Biochemist: Which surface does this 73-residue minibinder cover on BrxF, the BREX-3 system P-loop-containing protein from Desulfotomaculaceae?

The target is: MSGNPIYNIKKELAHIGYRRHQLLIICGVEHAKIIQDITRELAIPCINLSLKLSEELLEVPVVQRGRKVNQLVDKIVSESTGEILCFEHIELLFHPQLQQDPMRILENISRNKIIVVSWSGRYANGRLTYAEPEHPEYRVYNELEASVITID

The starting binder is: HVKLTKRQEEFAETFGEIYGEEMREKAIEAFQKYANDKKMAKAAVLALYFQAGGTEGIPLDEFMKLLNKAFEN

This is the structural model for those sequences.
Amino acid sequence: MSGNPIYNIKKELAHIGYRRHQLLIICGVEHAKIIQDITRELAIPCINLSLKLSEELLEVPVVQRGRKVNQLVDKIVSESTGEILCFEHIELLFHPQLQQDPMRILENISRNKIIVVSWSGRYANGRLTYAEPEHPEYRVYNELEASVITID
Amino acid sequence: HVKLTKRQEEFAETFGEIYGEEMREKAIEAFQKYANDKKMAKAAVLALYFQAGGTEGIPLDEFMKLLNKAFEN
């Protein structure tokens, strides 16, 4: 018997607000569709973070982009209304040029707002991964404070 | 009704050769959606680059040269 992913996400959102890091990561085969459905149902603002950051970084010199990304993410979160914000694309955060830890960024902003993230990598055996080991964007996270829901 | 420029068509073809047919189609859609906003068109395609695999296909500086060329007169 498989659970209803929308129901499971709603249950987690009901409890995640009491955590130090109010971060929910959703991954899996059809996670993007599930996120679209639940953000529409719950009227959760959903932002393509990679698009927003790309718009602002196009004219920023390479050496300044890492610091600018932190400032831009903070601004985006501060300008969002409501208790929950969803990021549907975060791939830009992993680019080595930025020299930033995407998980630290997400954890920091999740202290005062519930952050839901569409994660294109995998969660298996207690490990959350992004990309493959051969890639400069590769990241592995163990013992996360974030909640992870894997779709199928 | 929005028609891509020849340079945009050439970019989309190259993008698809590197990252696949789905990405070619998405690049075309981005050019069409933001036909009146060059900055947003560039931003949308750059976001697709990261989504498609980024440096696995080509380095970012080479990608930016190709993308900027698509908007030259």
């Amino acid at each position: 018997m498989s659970g209803n992913p929308i129901y499971n996400i709603k249950k987690e959102l009901a409890h995640i607000g009491y955590r130090r890091h109010q971060l929910l990561i959703i991954c899996g085969v059809e996670h993007a569709k599930i996120i679209q459905d639940i953000t529409r149902e719950l009227a959760i603002p959903c932002i393509n973070l990679s698009l927003k950051l790309s718009e602002e970084l196009l004219e920023v010199p390479v050496v300044q982009r890492g610091r600018k990304v932190n400032q831009l993410v903070d601004k985006i979160v501060s300008e969002s209304t409501g208790e929950i914000l969803c990021f549907e694309h975060i791939e830009l955060l992993f680019h080595p040029q930025l020299q930033q830890d995407p998980m630290r960024i997400l954890e920091n902003i999740s202290r005062n707002k519930i952050i839901v993230v569409s994660w294109s990598g995998r969660y298996a055996n207690g490990r959350l991964t992004y990309a493959e080991p051969e890639h400069p964007e590769y990241r592995v996270y163990n013992e996360l404070e974030a909640s992870v829901i894997t779709i199928d | 009704h929005v028609k891509l420029t020849k340079r945009q068509e050439e970019f989309a073809e190259t993008f698809g050769e590197i990252y696949g047919e789905e990405m070619r189609e998405k690049a075309i859609e981005a050019f069409q959606k933001y036909a009146n906003d060059k900055k947003m068109a560039k931003a949308a395609v750059l976001a697709l680059y990261f989504q498609a695999g980024g440096t696995e296909g080509i380095p970012l500086d080479e990608f930016m040269k190709l993308l900027n060329k698509a908007f030259e007169n």

Structural biologist: It covers a mostly helical patch of leucines and polar residues. Binder helix 3 lies along the target's Ser50, Leu51, Ser54 and Glu55 and reaches Glu91, Leu92 and His95, while the following loop meets the target's His135 and Glu137. All structures and mutation effects here come from computational prediction, not measurement.

Biochemist: What happens when the binder takes G54S and P59D?

Structural biologist: They give a predicted gain, and this mutant becomes the working design. In the binder's loop, Gly54 only grazes target Glu137, whereas serine hydrogen-bonds to it and to His95. Position 59 makes no stable contact either way, so the serine is a plausible cause, though the mutations aren't separated.

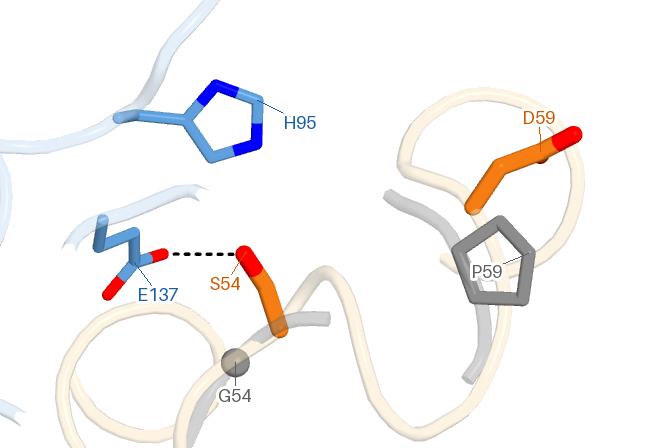
G54S and P59D with target His95 and Glu137; old side chains are gray, new ones orange and target residues blue. Here and below, any dashes link polar atoms that lie close in one sampled model; the text counts only contacts that most of the models share.

Biochemist: What about adding M40H, K42Y, A44L and S54R?

Structural biologist: A large predicted loss follows, with no reliable placement of the binder. Beforehand, its Met40, Lys42 and Ala44 lie along target Leu51, Glu55 and Leu58, and its loop serine bonds to His95 and Glu137. Extra bulk could disrupt either region.

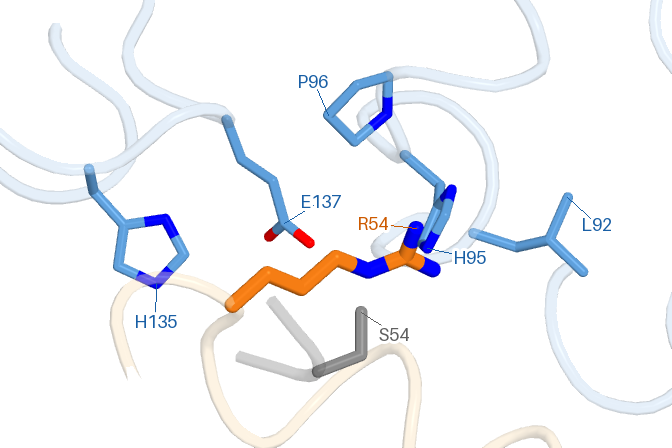
S54R overlaid on the earlier pose, near target His95 and Glu137.

Biochemist: How do F50H and L60K fare?

Structural biologist: They also bring a large predicted loss. Binder Phe50 normally nestles against target Glu91, Leu92 and His95, while Leu60 on helix 4 brushes Arg65 and Gln97. The mutant's position is uncertain, but histidine may be too polar for that site, and lysine may repel the arginine.

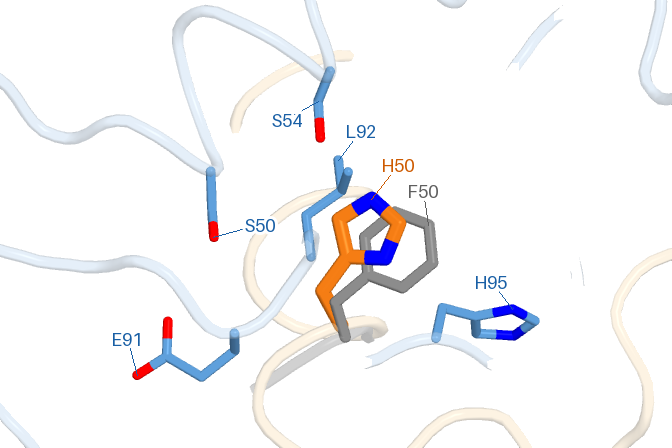
F50H overlaid on the earlier pose, with target Glu91, Leu92 and His95.

Biochemist: And L46M with D61E?

Structural biologist: The predicted gain is large, and both join the working design. Binder Leu46 touches target Ser54; the longer, flexible methionine also reaches Leu58, plausibly improving hydrophobic packing. Binder residue 61 merely loses a faint contact with target Val62, though I can't exclude a contribution from it.

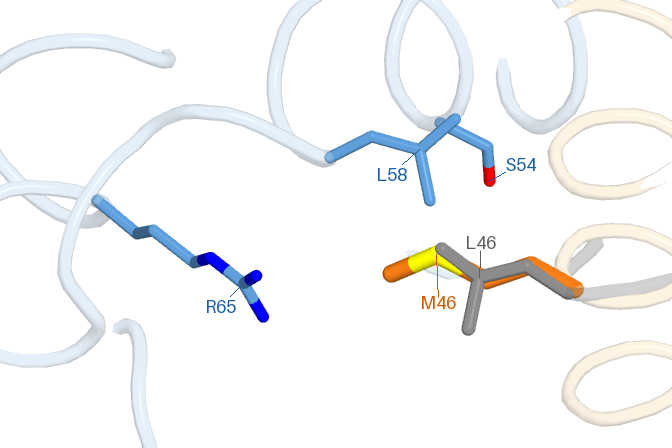
L46M with target Ser54, Leu58 and Arg65.

Biochemist: What comes of A43Y, T55F, E56V and L60K?

Structural biologist: That mutant shows a large predicted loss and no dependable pose. In the working design, Ala43 sits against target Ser54 and Glu55, Thr55 and Leu60 against His95, and Glu56 against His135. Aromatic rings may not fit where alanine and threonine do.

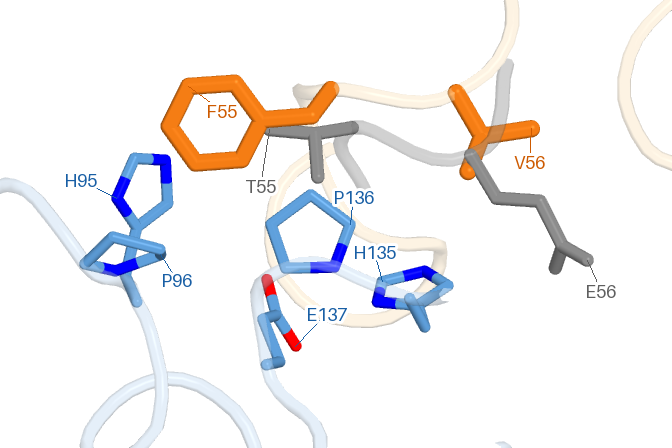
T55F and E56V with target His95, His135 and Glu137.

Biochemist: What do A43E and A44W do in helix 3?

Structural biologist: They cause a large predicted loss. The alanines let the helix approach target Leu51, Ser54 and Glu55 closely. Without a trustworthy mutant pose, I can only infer crowding, perhaps with repulsion between the new glutamate and target Glu55.

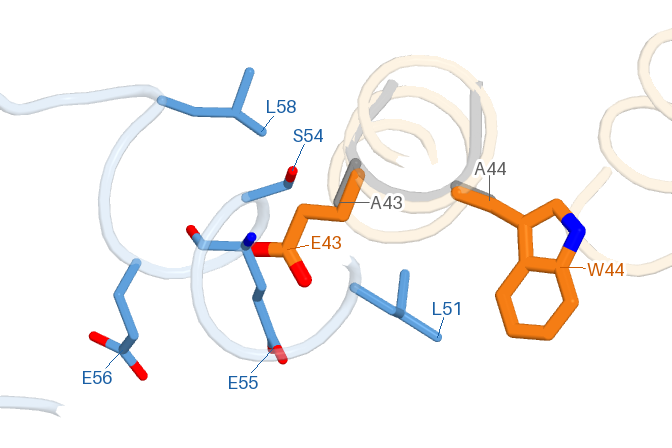
A43E and A44W overlaid on the earlier pose, with target Leu51, Ser54 and Glu55.

Biochemist: And further along that helix, Y49Q with F50I?

Structural biologist: Again the predicted loss is large. Binder residue 49 gives up a light touch on target His95, yet Ile50 keeps phenylalanine's partners, Glu91, Leu92 and His95. The binder gains a salt bridge to target Arg65 but loses contact with His89 and His135. A branched side chain may replace a flat ring poorly, even among the same neighbors.

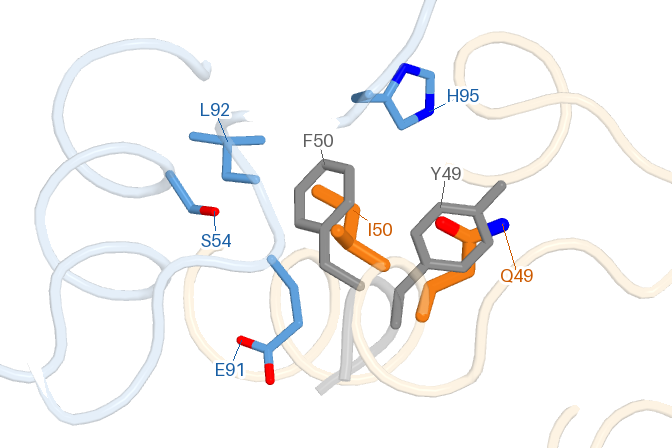
F50I and Y49Q with target Glu91, Leu92 and His95.

Biochemist: How about M40W and A43H?

Structural biologist: The pair produces a large predicted loss, leaving the docking unresolved. Both original residues rest on target Glu55, and two rigid rings may hold the helices apart.

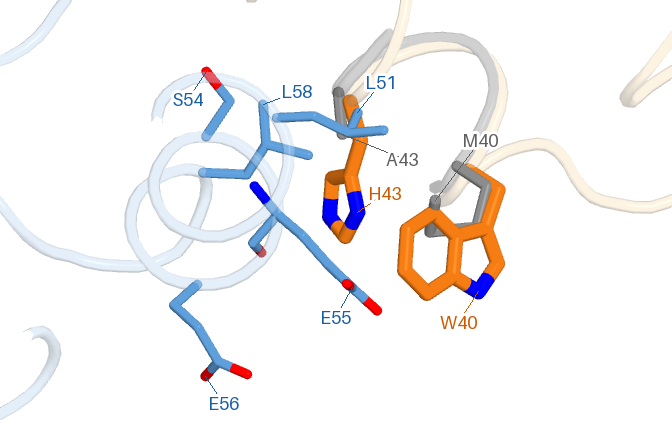
A43H and M40W overlaid on the earlier pose, with target Ser54 and Glu55.

Biochemist: What follows from A43R, A44I, A47V and E56L?

Structural biologist: Another large predicted loss, with no clear binding mode. Three alanines facing the target's helix grow at once, including Ala47 against target Ser50 and Leu51. Crowding seems likely, although the loop residue touching target His135 changes too.

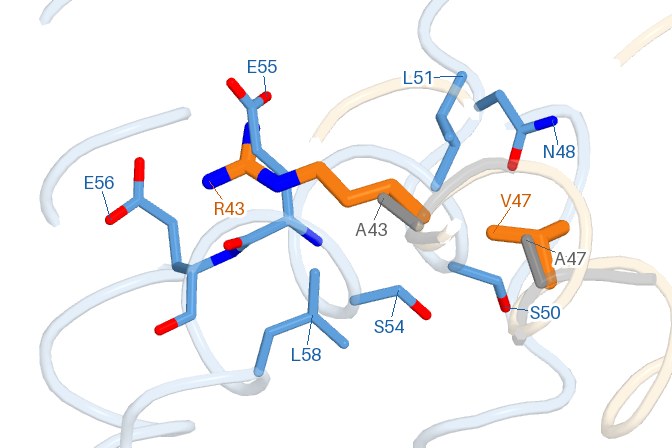
A43R and A47V overlaid on the earlier pose, with target Ser50, Leu51, Ser54 and Glu55.

Biochemist: What about S54G and E56Y in the loop?

Structural biologist: They amount to a predicted loss. Tyrosine keeps glutamate's contact with target His135, but glycine lacks serine's hydrogen bond to Glu137. That fits a useful role for the serine without isolating it.

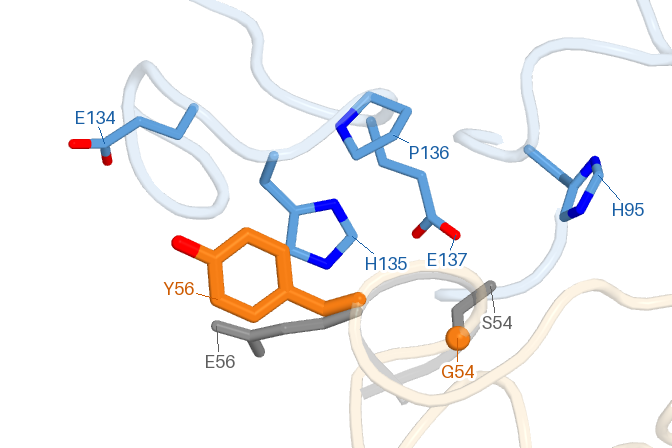
E56Y and S54G with target His135 and Glu137.

Biochemist: And K42Y with A44M?

Structural biologist: Here there's a large predicted loss, and the binder can't be placed reliably. Its Lys42 normally lies against target Leu58, presumably using its flexible hydrocarbon stem, while Ala44 skims Leu51. A ring at the first position or added length at the second may spoil the fit.

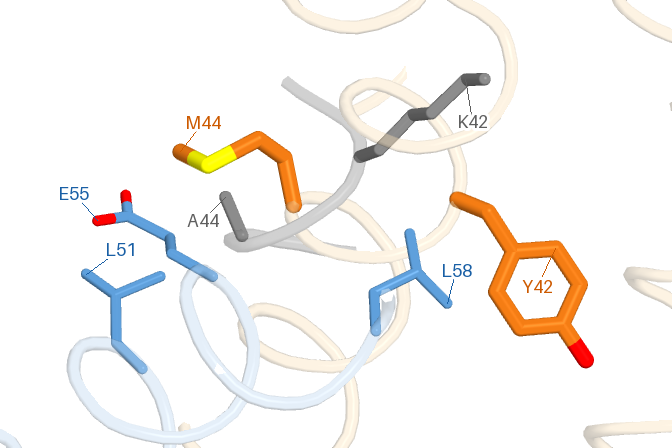
K42Y and A44M with target Leu51, Glu55 and Leu58.

Biochemist: Where do K39M and E56D lead?

Structural biologist: To a large predicted loss and a different pose. Binder residue 39 leaves target Glu55 for a site including Leu57, Leu92, His95 and Leu98, while residue 56 loses His135. Those leucines may attract methionine, but one residue's new contacts needn't improve the whole interface.

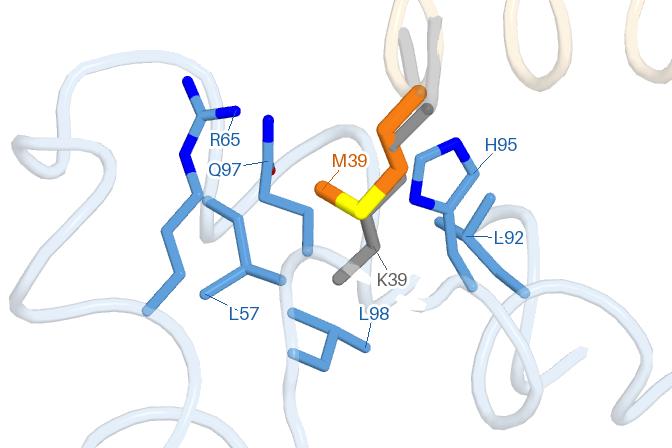
K39M with the old binder overlaid on the new pose, near target Leu57, Leu92 and Leu98.

Biochemist: How does the mutant with M40K and F50V compare?

Structural biologist: It suffers a large predicted loss. Binder Lys40 hardly reaches Met40's partner, target Glu55, despite their opposite charges. Val50 retains target Glu91 and Leu92 but loses His95, and the loop's hydrogen bonds rearrange. Valine is probably too short to substitute for the ring.

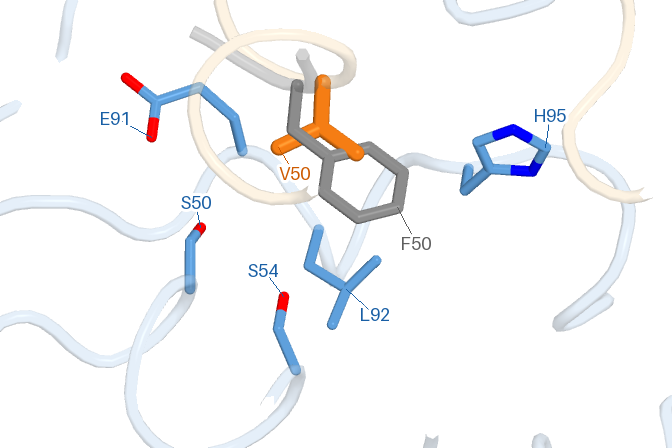
F50V with target Glu91, Leu92 and His95.

Biochemist: What of A43K, A47F, F50K and S54N?

Structural biologist: Together they give a large predicted loss, with no credible pose. They enlarge two alanines facing the target's helix, put a charge where phenylalanine meets target Leu92, and replace the serine bonded to Glu137. Any of these could hurt.

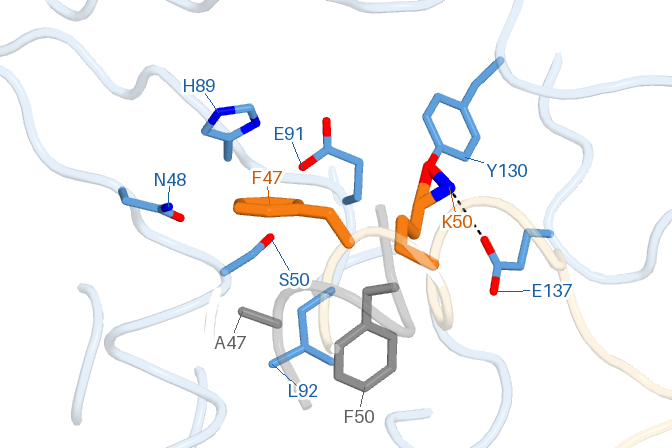
F50K and A47F with target Ser50, Glu91 and Leu92.

Biochemist: And M46L with T55S?

Structural biologist: The result is a predicted loss. Binder Leu46 keeps target Ser54 but loses Leu58. In the loop, serine trades threonine's packing against target His95 for a hydrogen bond and also touches Pro136. Those additions may not make up for the lost packing.

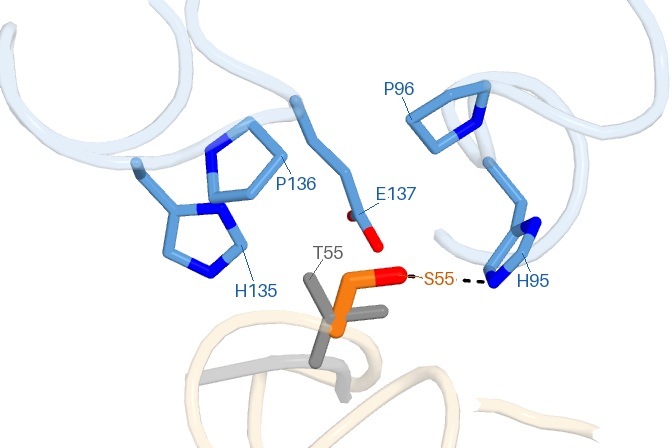
T55S with target His95 and Pro136.

Biochemist: What happens with H1M, M46L, A47S and L60D?

Structural biologist: They yield a predicted gain, and all four enter the working design. Where binder Leu60 simply rests on target His95, Asp60 hydrogen-bonds to it, makes a backbone hydrogen bond with Gln97 and touches Val62. A short hydrogen-bond acceptor plausibly suits this polar edge, though no mutant tests it alone.

Binder Leu46 now reaches target Leu58, so that contact doesn't require methionine. Ser47 keeps target Leu51 but not Ser50, and residue 1 stays out of contact. Elsewhere, helix 4 gains packing against target Val62 and Arg65, while helix 3 sheds some contacts, including Phe50's with target Glu91.

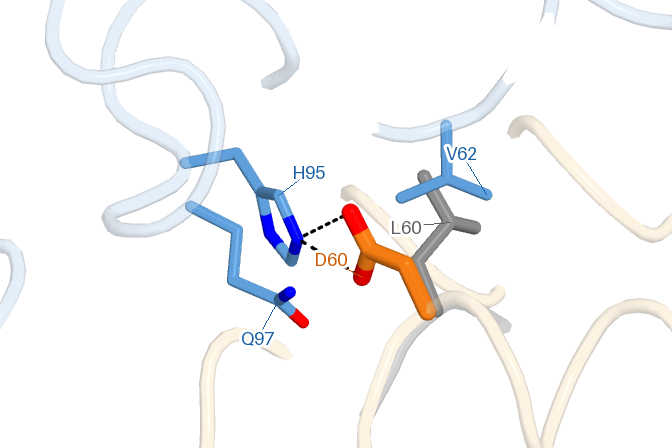
L60D with the old binder overlaid on the new pose, near target Val62, His95 and Gln97.

Biochemist: How do K42F and G53H turn out?

Structural biologist: As a large predicted loss, with the arrangement uncertain. Binder Lys42 lies on target Leu58 beforehand, and Gly53 skirts Pro136 and Glu137. As with tyrosine, a ring may fit badly at position 42, or the loop may need glycine's flexibility.

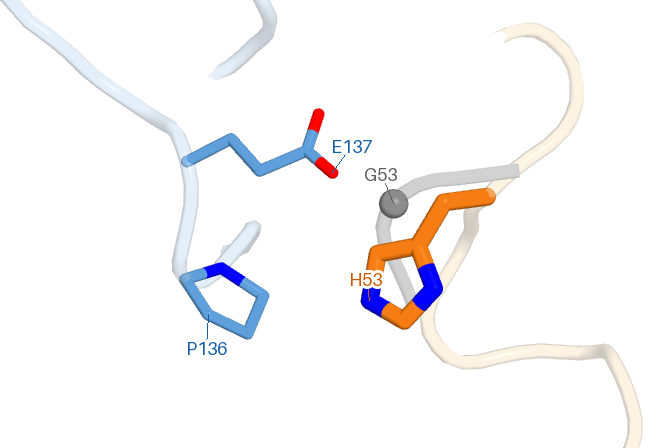
G53H with target Pro136 and Glu137.

Biochemist: What about K42Q, A52P, D59E and M64I?

Structural biologist: That combination registers a predicted loss. Binder Gln42 preserves the contact with target Leu58, and Pro52 newly reaches Tyr130, Ala131 and His135. However, binder residue 59 loses its faint touch on target Gln97, residue 64 leaves Arg65, and Asp60 loses packing against Val62 and His95. Loosening helix 4 may outweigh the new contacts.

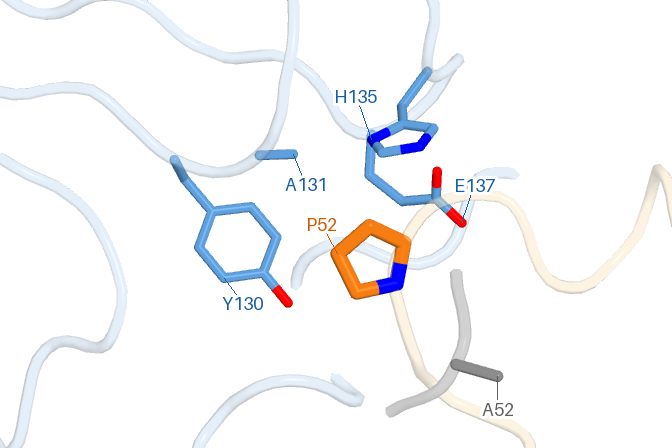
A52P with the old binder overlaid on the new pose, near target Tyr130, Ala131 and His135.

Biochemist: And A43E with A52Q?

Structural biologist: A large predicted loss results, without a convincing pose. Binder Ala52 has no stable target contact, whereas Ala43 fits against target Ser54 and Glu55. I suspect the glutamate's size and charge, although glutamine could contribute.

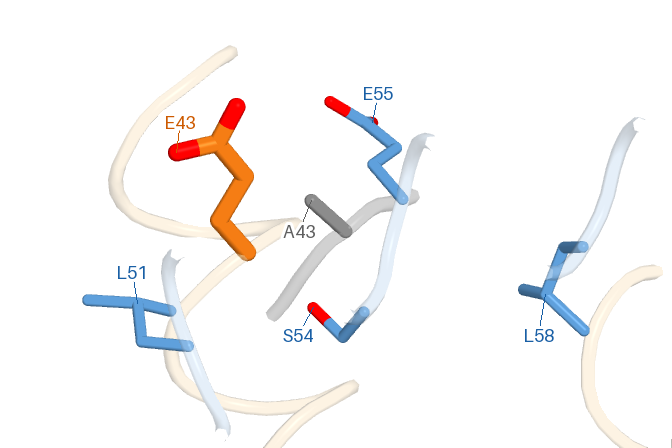
A43E with target Ser54 and Glu55.

Biochemist: Which design comes out best overall?

Structural biologist: The working design carrying H1M, A47S, G54S, P59D, L60D and D61E, with leucine restored at position 46. It shows a large predicted gain over the start and a confidently modelled interface.

Its sequence is: MVKLTKRQEEFAETFGEIYGEEMREKAIEAFQKYANDKKMAKAAVLSLYFQAGSTEGIDDEEFMKLLNKAFEN

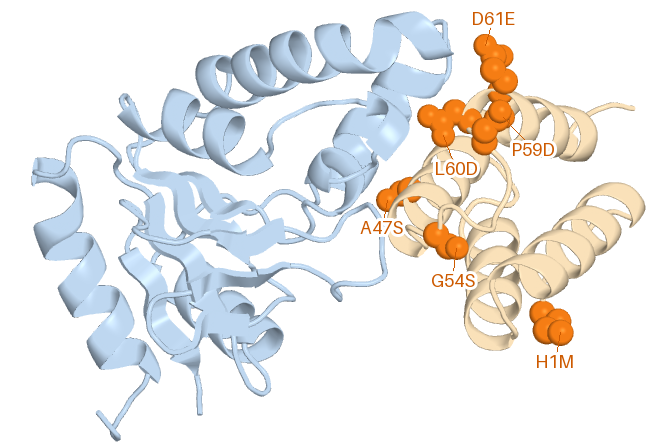
The final complex, with the target pale blue, the binder pale orange and side chains that differ from the start as orange spheres.

Biochemist: So what does this target want from a binder?

Structural biologist: The predictions favor a closely fitting helix 3: Phe50 against target Leu57, Leu92 and His95, leucine or methionine at 46 reaching Leu58, and flexible Met40 and Lys42 alongside. They favor small residues facing the target's helix, with alanine at 43 and 44 and alanine or serine at 47. Beyond that, they prefer short polar side chains: serine at binder position 54, and aspartate at 60 bonding to target His95 and Gln97, with binder Glu61 and Met64 covering target Val62 and Arg65.

Because the mutations come in groups, each preference is an inference. Still, the predictions argue against bulk at binder positions 43, 44 and 47, rings at 40 and 42, lysine at 60, and smaller or charged replacements for Phe50.